User: The target is a GIY-YIG nuclease family protein: MKSTAQDTNINPSKYHFVYILQCRDGSFYTGYAVNIEHRLREHQRGRGSKYVRSRLPVKLVYYEVYTSKESAMSREAEIKKMPRKKKEELIKNSGVRSQNSE

The starting design is a 76-residue minibinder: HLIRVHVIIRVPPDPEVPVPFVIHIEREYPYGARLPSKRAVIDDAIRIAAEILGMSEAELRALLRSGVNTLEYRVQ

Where do they meet?

Advisor: All structures and binding effects here are computed predictions, not measurements. The binder's second strand pairs with a target strand, through backbone hydrogen bonds from binder V22 and H24 to target Y63 and V65. Alongside, binder V19 rests on target V61, binder F21 lies against target Y63 and V65, and binder E26 hydrogen-bonds to target S71. I48 and I52, on the binder's first helix, cover target Y15. Each variant is compared with the baseline, the best design so far.

User: Would V22M+E51R be worth keeping for binding purposes?

Advisor: Not especially; predicted binding barely changes, and the start remains the baseline. In a shifted pose, binder residue 22 trades its backbone bonds for packing on target Y62. Binder E51 only grazes target I10 and Y15, whereas arginine forms a salt bridge with target D7. Gains and losses may cancel.

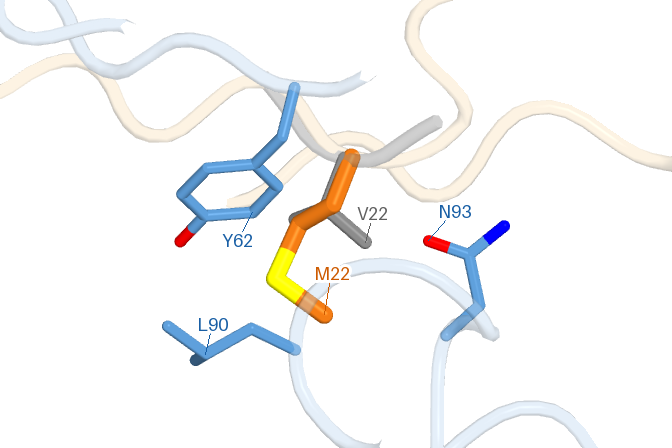
V22M beside target Y62, L90 and N93, with the old side chain gray, the new one orange and target residues blue. Only one of the repeated predictions is pictured each time, with dashes for its possible hydrogen bonds; the text follows the consensus of the predictions, so the two can differ.

User: Can the E72S variant out-bind the baseline?

Advisor: No, a tie is predicted. The pose moves, but neither residue at this position on the binder's third strand makes lasting contact with the target.

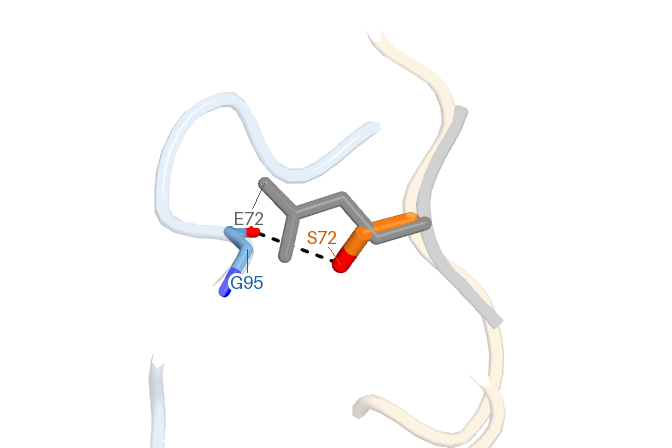
E72S with target G95.

User: Does V19F weaken binding?

Advisor: No, modelled binding looks unaffected, so valine stays. This binder loop residue moves from target V61 to K59 as the pose shifts, and binder E28 gains a hydrogen bond to target S71, with no net benefit.

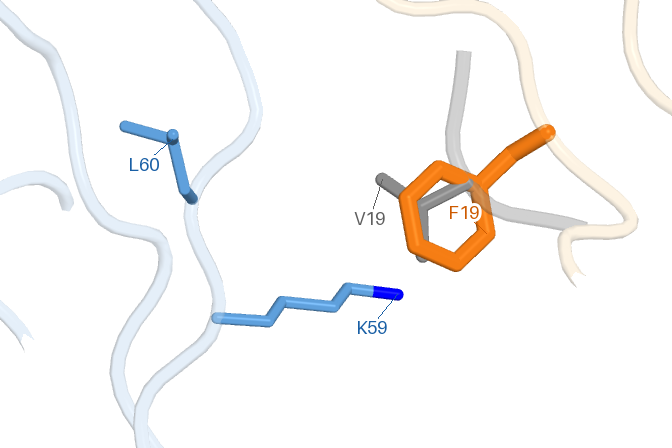
V19F with target K59 and L60.

User: If H24P+I52L were the only difference from the baseline, would binding remain the same?

Advisor: No, it is predicted to fall sharply, and the variant has no reliable pose. In the baseline, binder H24 bonds to the backbone of target V65, and binder I52 touches target Y15. Proline lacks an amide hydrogen and fits strands poorly, so it plausibly breaks the pairing, though a cost from leucine cannot be excluded.

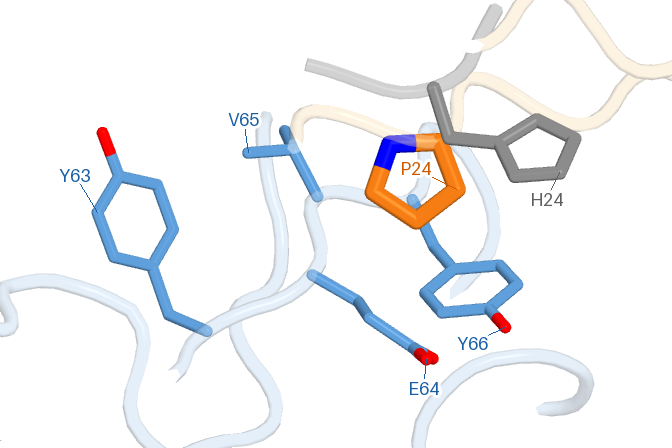
H24P with target Y63, E64, V65 and Y66.

User: Does I48V push affinity up or down?

Advisor: Neither direction, the predictions suggest. The binder settles differently, but valine still lies against target Y15, so isoleucine's extra carbon seems dispensable.

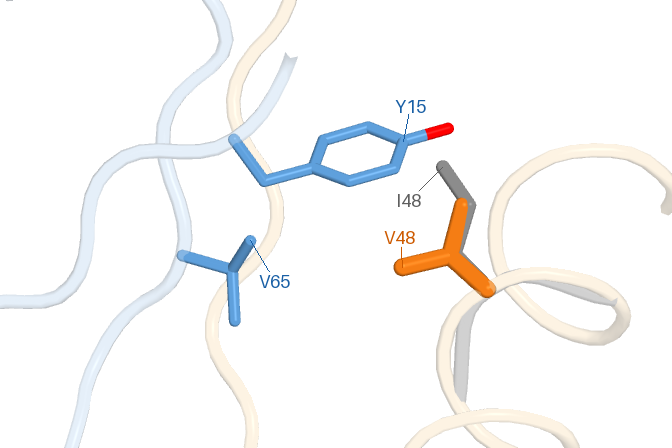
I48V with target Y15 and V65.

User: Does I8T bring about stronger binding?

Advisor: No; computed binding matches the baseline. Neither side chain on the binder's first strand steadily engages the target. A shifted pose brings binder I23 against target V65, to no evident advantage.

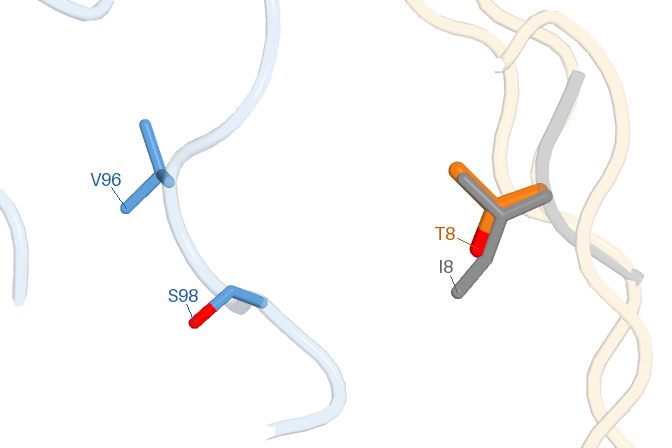
I8T with target V96 and S98.

User: If E51D were adopted, would it be worth keeping?

Advisor: Not especially; expected binding hardly moves. The binder's glutamate brushes target I10 and Y15, and the shorter aspartate, with the same charge, brushes only Y15. Little seems to be at stake.

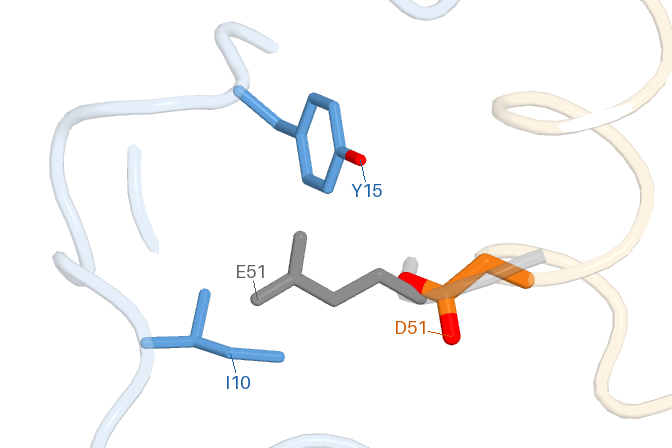
E51D with target I10 and Y15.

User: Can E26D+E51D out-bind the baseline?

Advisor: No, it ties in the predictions, so the start is still the baseline. Binder D26 keeps the hydrogen bond to target S71, adding packing on target Y66 and a backbone hydrogen bond to T67. Binder D51 now hydrogen-bonds to target Y15, and the shifted pose brings binder V19 onto target L60 and binder I52 onto target V65. The contacts do not explain why these additions bring no gain.

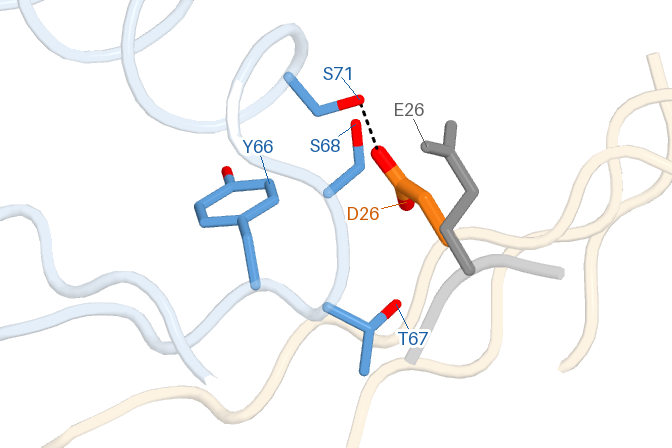
E26D with target Y66, T67, S68 and S71.

User: Does H24N+I48E weaken binding?

Advisor: No, it greatly strengthens predicted binding, and this variant becomes the baseline. Like histidine, binder N24 bonds to the backbone of target V65 and rests on Y66. Binder E48 still packs on target Y15 but also hydrogen-bonds to it, which suits a tyrosine with both a ring and a hydroxyl to offer. As the pose adjusts, binder P20 gains a backbone bond with target Y63, while binder V19 and I23 reach target L60 and V65, respectively. This variant alone cannot divide the credit between the substitutions.

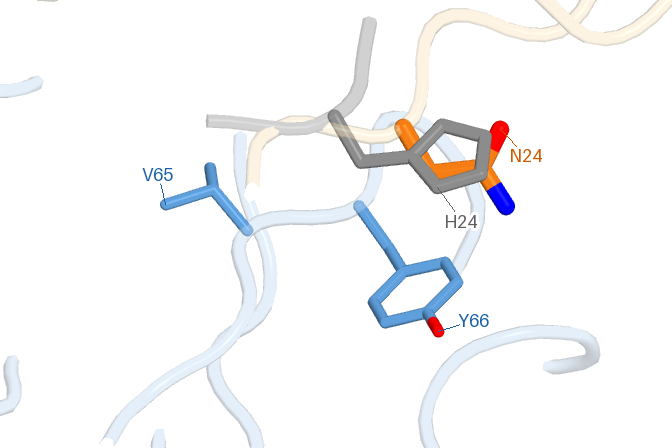
H24N with target V65 and Y66.

User: With V22Y+I52D as the only difference, would binding stay the same?

Advisor: No, a large decrease is predicted, with no dependable pose. In the baseline, binder V22 pairs with target Y63 and V65, and binder I52 packs on target I10 and Y15. Tyrosine might crowd the paired strands, or aspartate might put charge on a nonpolar surface; either or both could be responsible.

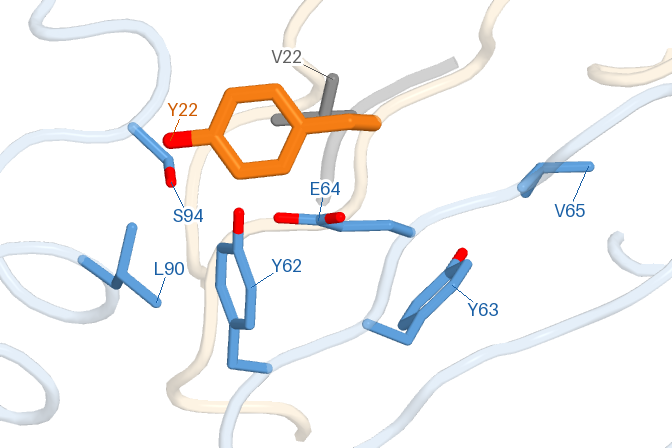
V22Y laid onto the earlier pose, with target Y62, Y63, E64 and V65.

User: On this baseline, does V19F push affinity up or down?

Advisor: Down, by prediction, so valine stays. Either side chain touches target L60, V61 and Y63, but with phenylalanine, binder P20 loses its packing on target Y62 and its backbone bond with Y63. The larger ring may unsettle its neighbour here.

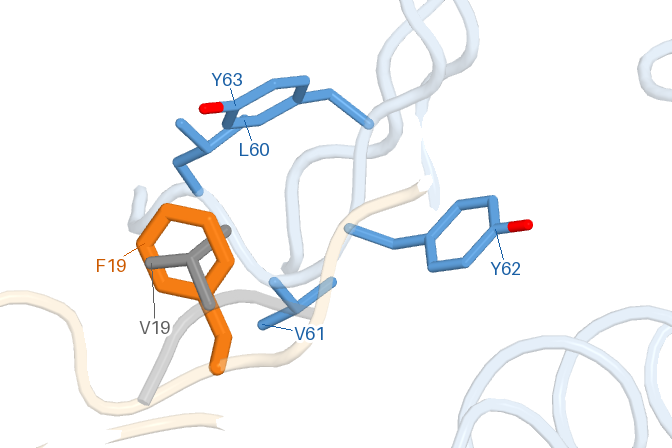
V19F with target L60, V61, Y62 and Y63.

User: Does E48V give stronger binding than the baseline?

Advisor: No, modelled binding weakens, and glutamate is retained. Valine keeps the packing on target Y15 but cannot supply the hydrogen bond. The pose shifts, binder P20 leaves target Y62, and a new salt bridge from binder E51 to target K14 does not compensate. Since valine and isoleucine tie in the starting design, this suggests that glutamate's polar tip contributes to the gain from H24N+I48E.

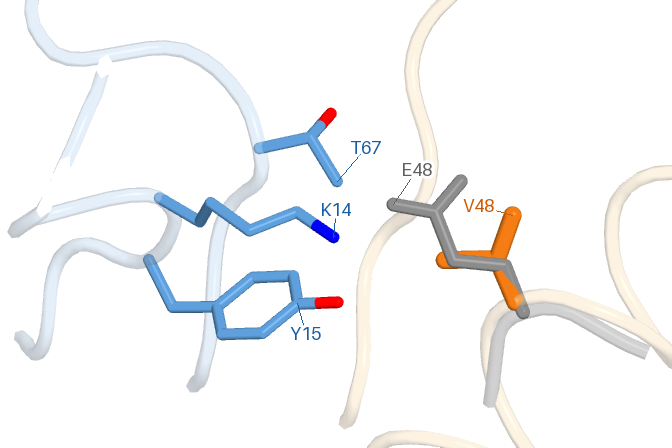
E48V with target K14, Y15 and T67.

User: Would P12L be worth adopting?

Advisor: No, predicted binding declines steeply, and the binder cannot be placed with confidence. Binder P12 only skims target G95, so that contact hardly explains the loss. Proline's rigid ring may hold this loop in a shape the interface needs.

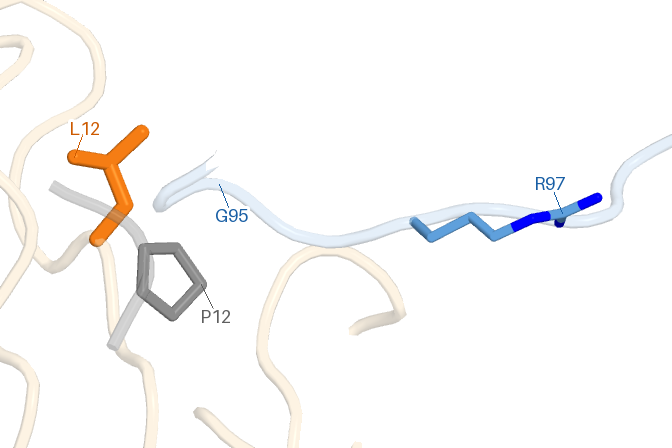
P12L with target G95 and R97.

User: Can the F21R variant out-bind the baseline?

Advisor: Yes, it is predicted to, and F21R joins H24N+I48E in the baseline. Arginine packs on target Y63 as phenylalanine does; its long chain and flat, charged tip can both suit an aromatic ring. Elsewhere, binder N24 adds a hydrogen bond to the backbone of target V65 and binder E48 gains a salt bridge with target K14, while binder E26 loses a backbone bond to target T67. The benefit may therefore be partly indirect.

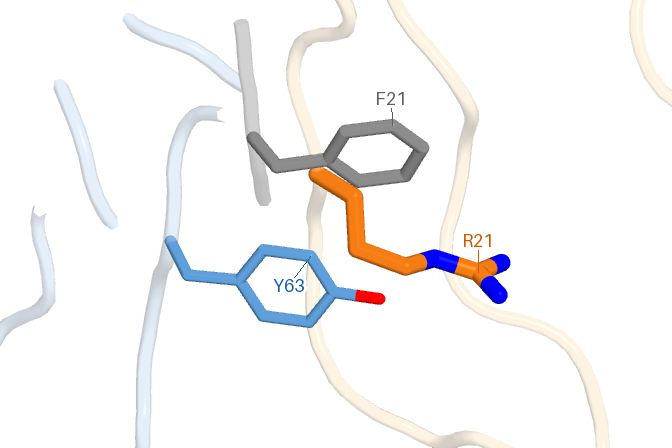
F21R with target Y63.

User: Does I3V+Y31P weaken binding?

Advisor: No, computed binding looks unaffected, and the baseline stands. These binder positions, in the first strand and a loop, have no persistent target contact before or after. Binder E26 regains its backbone bond to target T67 without an apparent payoff.

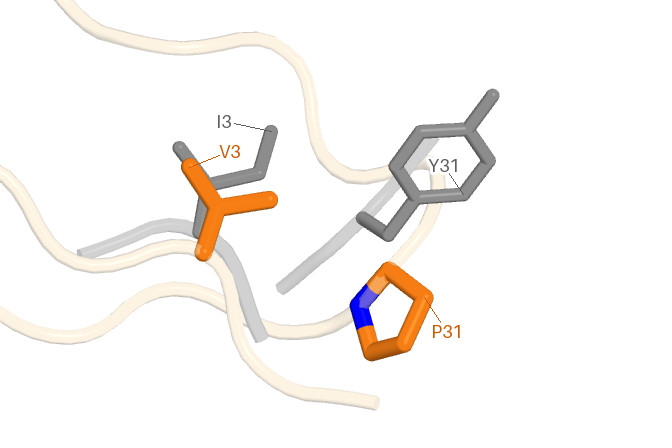
I3V+Y31P, with no target residue close enough to be drawn.

User: If I52E were the only change, would binding remain the same?

Advisor: No, it is expected to drop substantially. Glutamate sits against target Y15 and V65 just as isoleucine does, so the likely cause is chemical: burying a charge against these side chains is costly. That also fits the outcome of V22Y+I52D. Unlike binder E48, a helical turn away, E52 shows no compensating hydrogen bond.

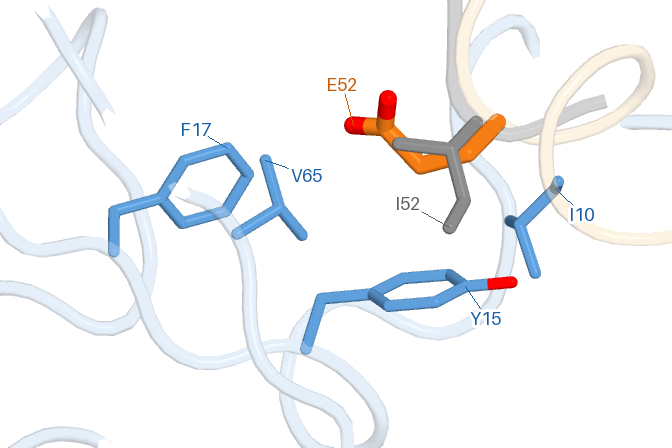
I52E with target I10, Y15, F17 and V65.

User: Which way does E26K move affinity?

Advisor: Neither way in the predictions, so glutamate stays. In this baseline, binder E26 only lightly touches target T67 and S68, and lysine grazes T67. Such loose contact may be why reversing the charge is tolerated.

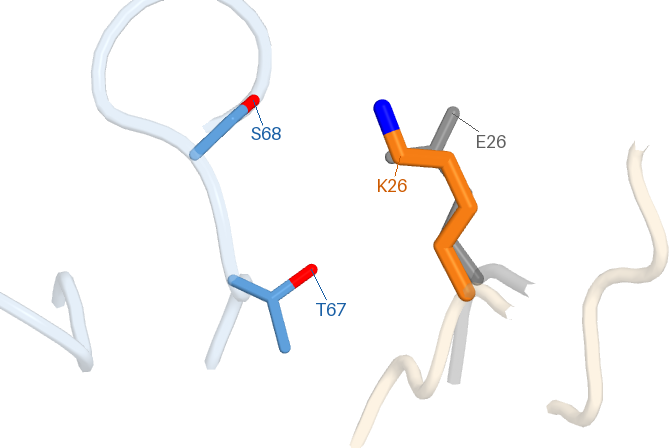
E26K with target T67 and S68.

User: With binder R21 in place, does V19F bring about stronger binding?

Advisor: Yes, stronger binding is predicted, and it is carried forward. Valine touches target L60, V61 and Y62; phenylalanine extends that packing to Y63, although binder P20 loses its backbone bond with that residue. Broader coverage may outweigh the loss here. Yet V19F ties in the starting design and hurts with H24N+I48E alone, so its benefit appears to depend on binder R21, in a way the contacts do not fully explain.

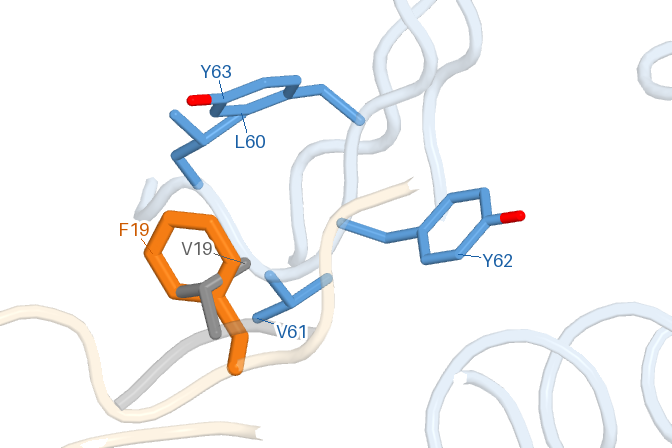
V19F with target L60, V61, Y62 and Y63, the old binder laid onto the new pose.

User: Which design is best overall?

Advisor: V19F+F21R+H24N+I48E, which has a confidently modelled interface and is predicted to bind far better than the start. Its sequence is: HLIRVHVIIRVPPDPEVPFPRVINIEREYPYGARLPSKRAVIDDAIREAAEILGMSEAELRALLRSGVNTLEYRVQ

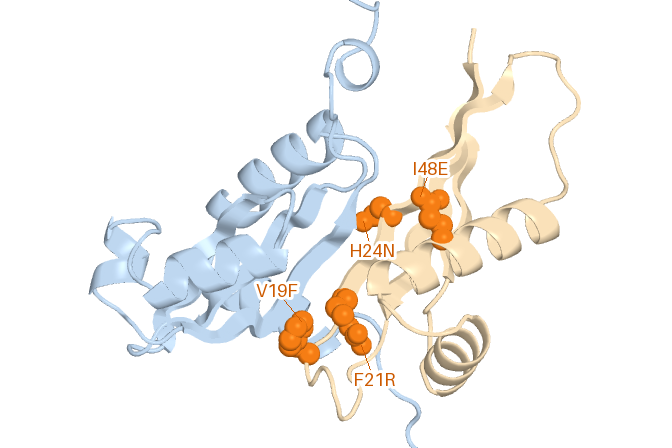
The whole final complex, with the target pale blue, the binder pale orange and the side chains that differ from the start as orange spheres.

User: What does this target want from a binder?

Advisor: The predictions favor a strand that pairs with target Y63 and V65 through the backbone of binder positions 22 and 24. Valine and asparagine serve there, though asparagine's own contribution is never isolated. They favor arginine at binder 21 against target Y63 and, once it is present, phenylalanine at binder 19 across target L60 to Y63. On the binder's helix, they favor glutamate at 48, which both packs on and hydrogen-bonds to target Y15, beside nonpolar isoleucine at 52 against target Y15 and V65.

In the binder, they argue against an acidic residue at 52 and against replacing P12 with leucine. Proline at 24 and tyrosine at 22 are also suspect, though each appears only alongside another substitution. Binder positions 3, 8, 26, 31, 51 and 72 tolerate the substitutions tried, with no predicted gain.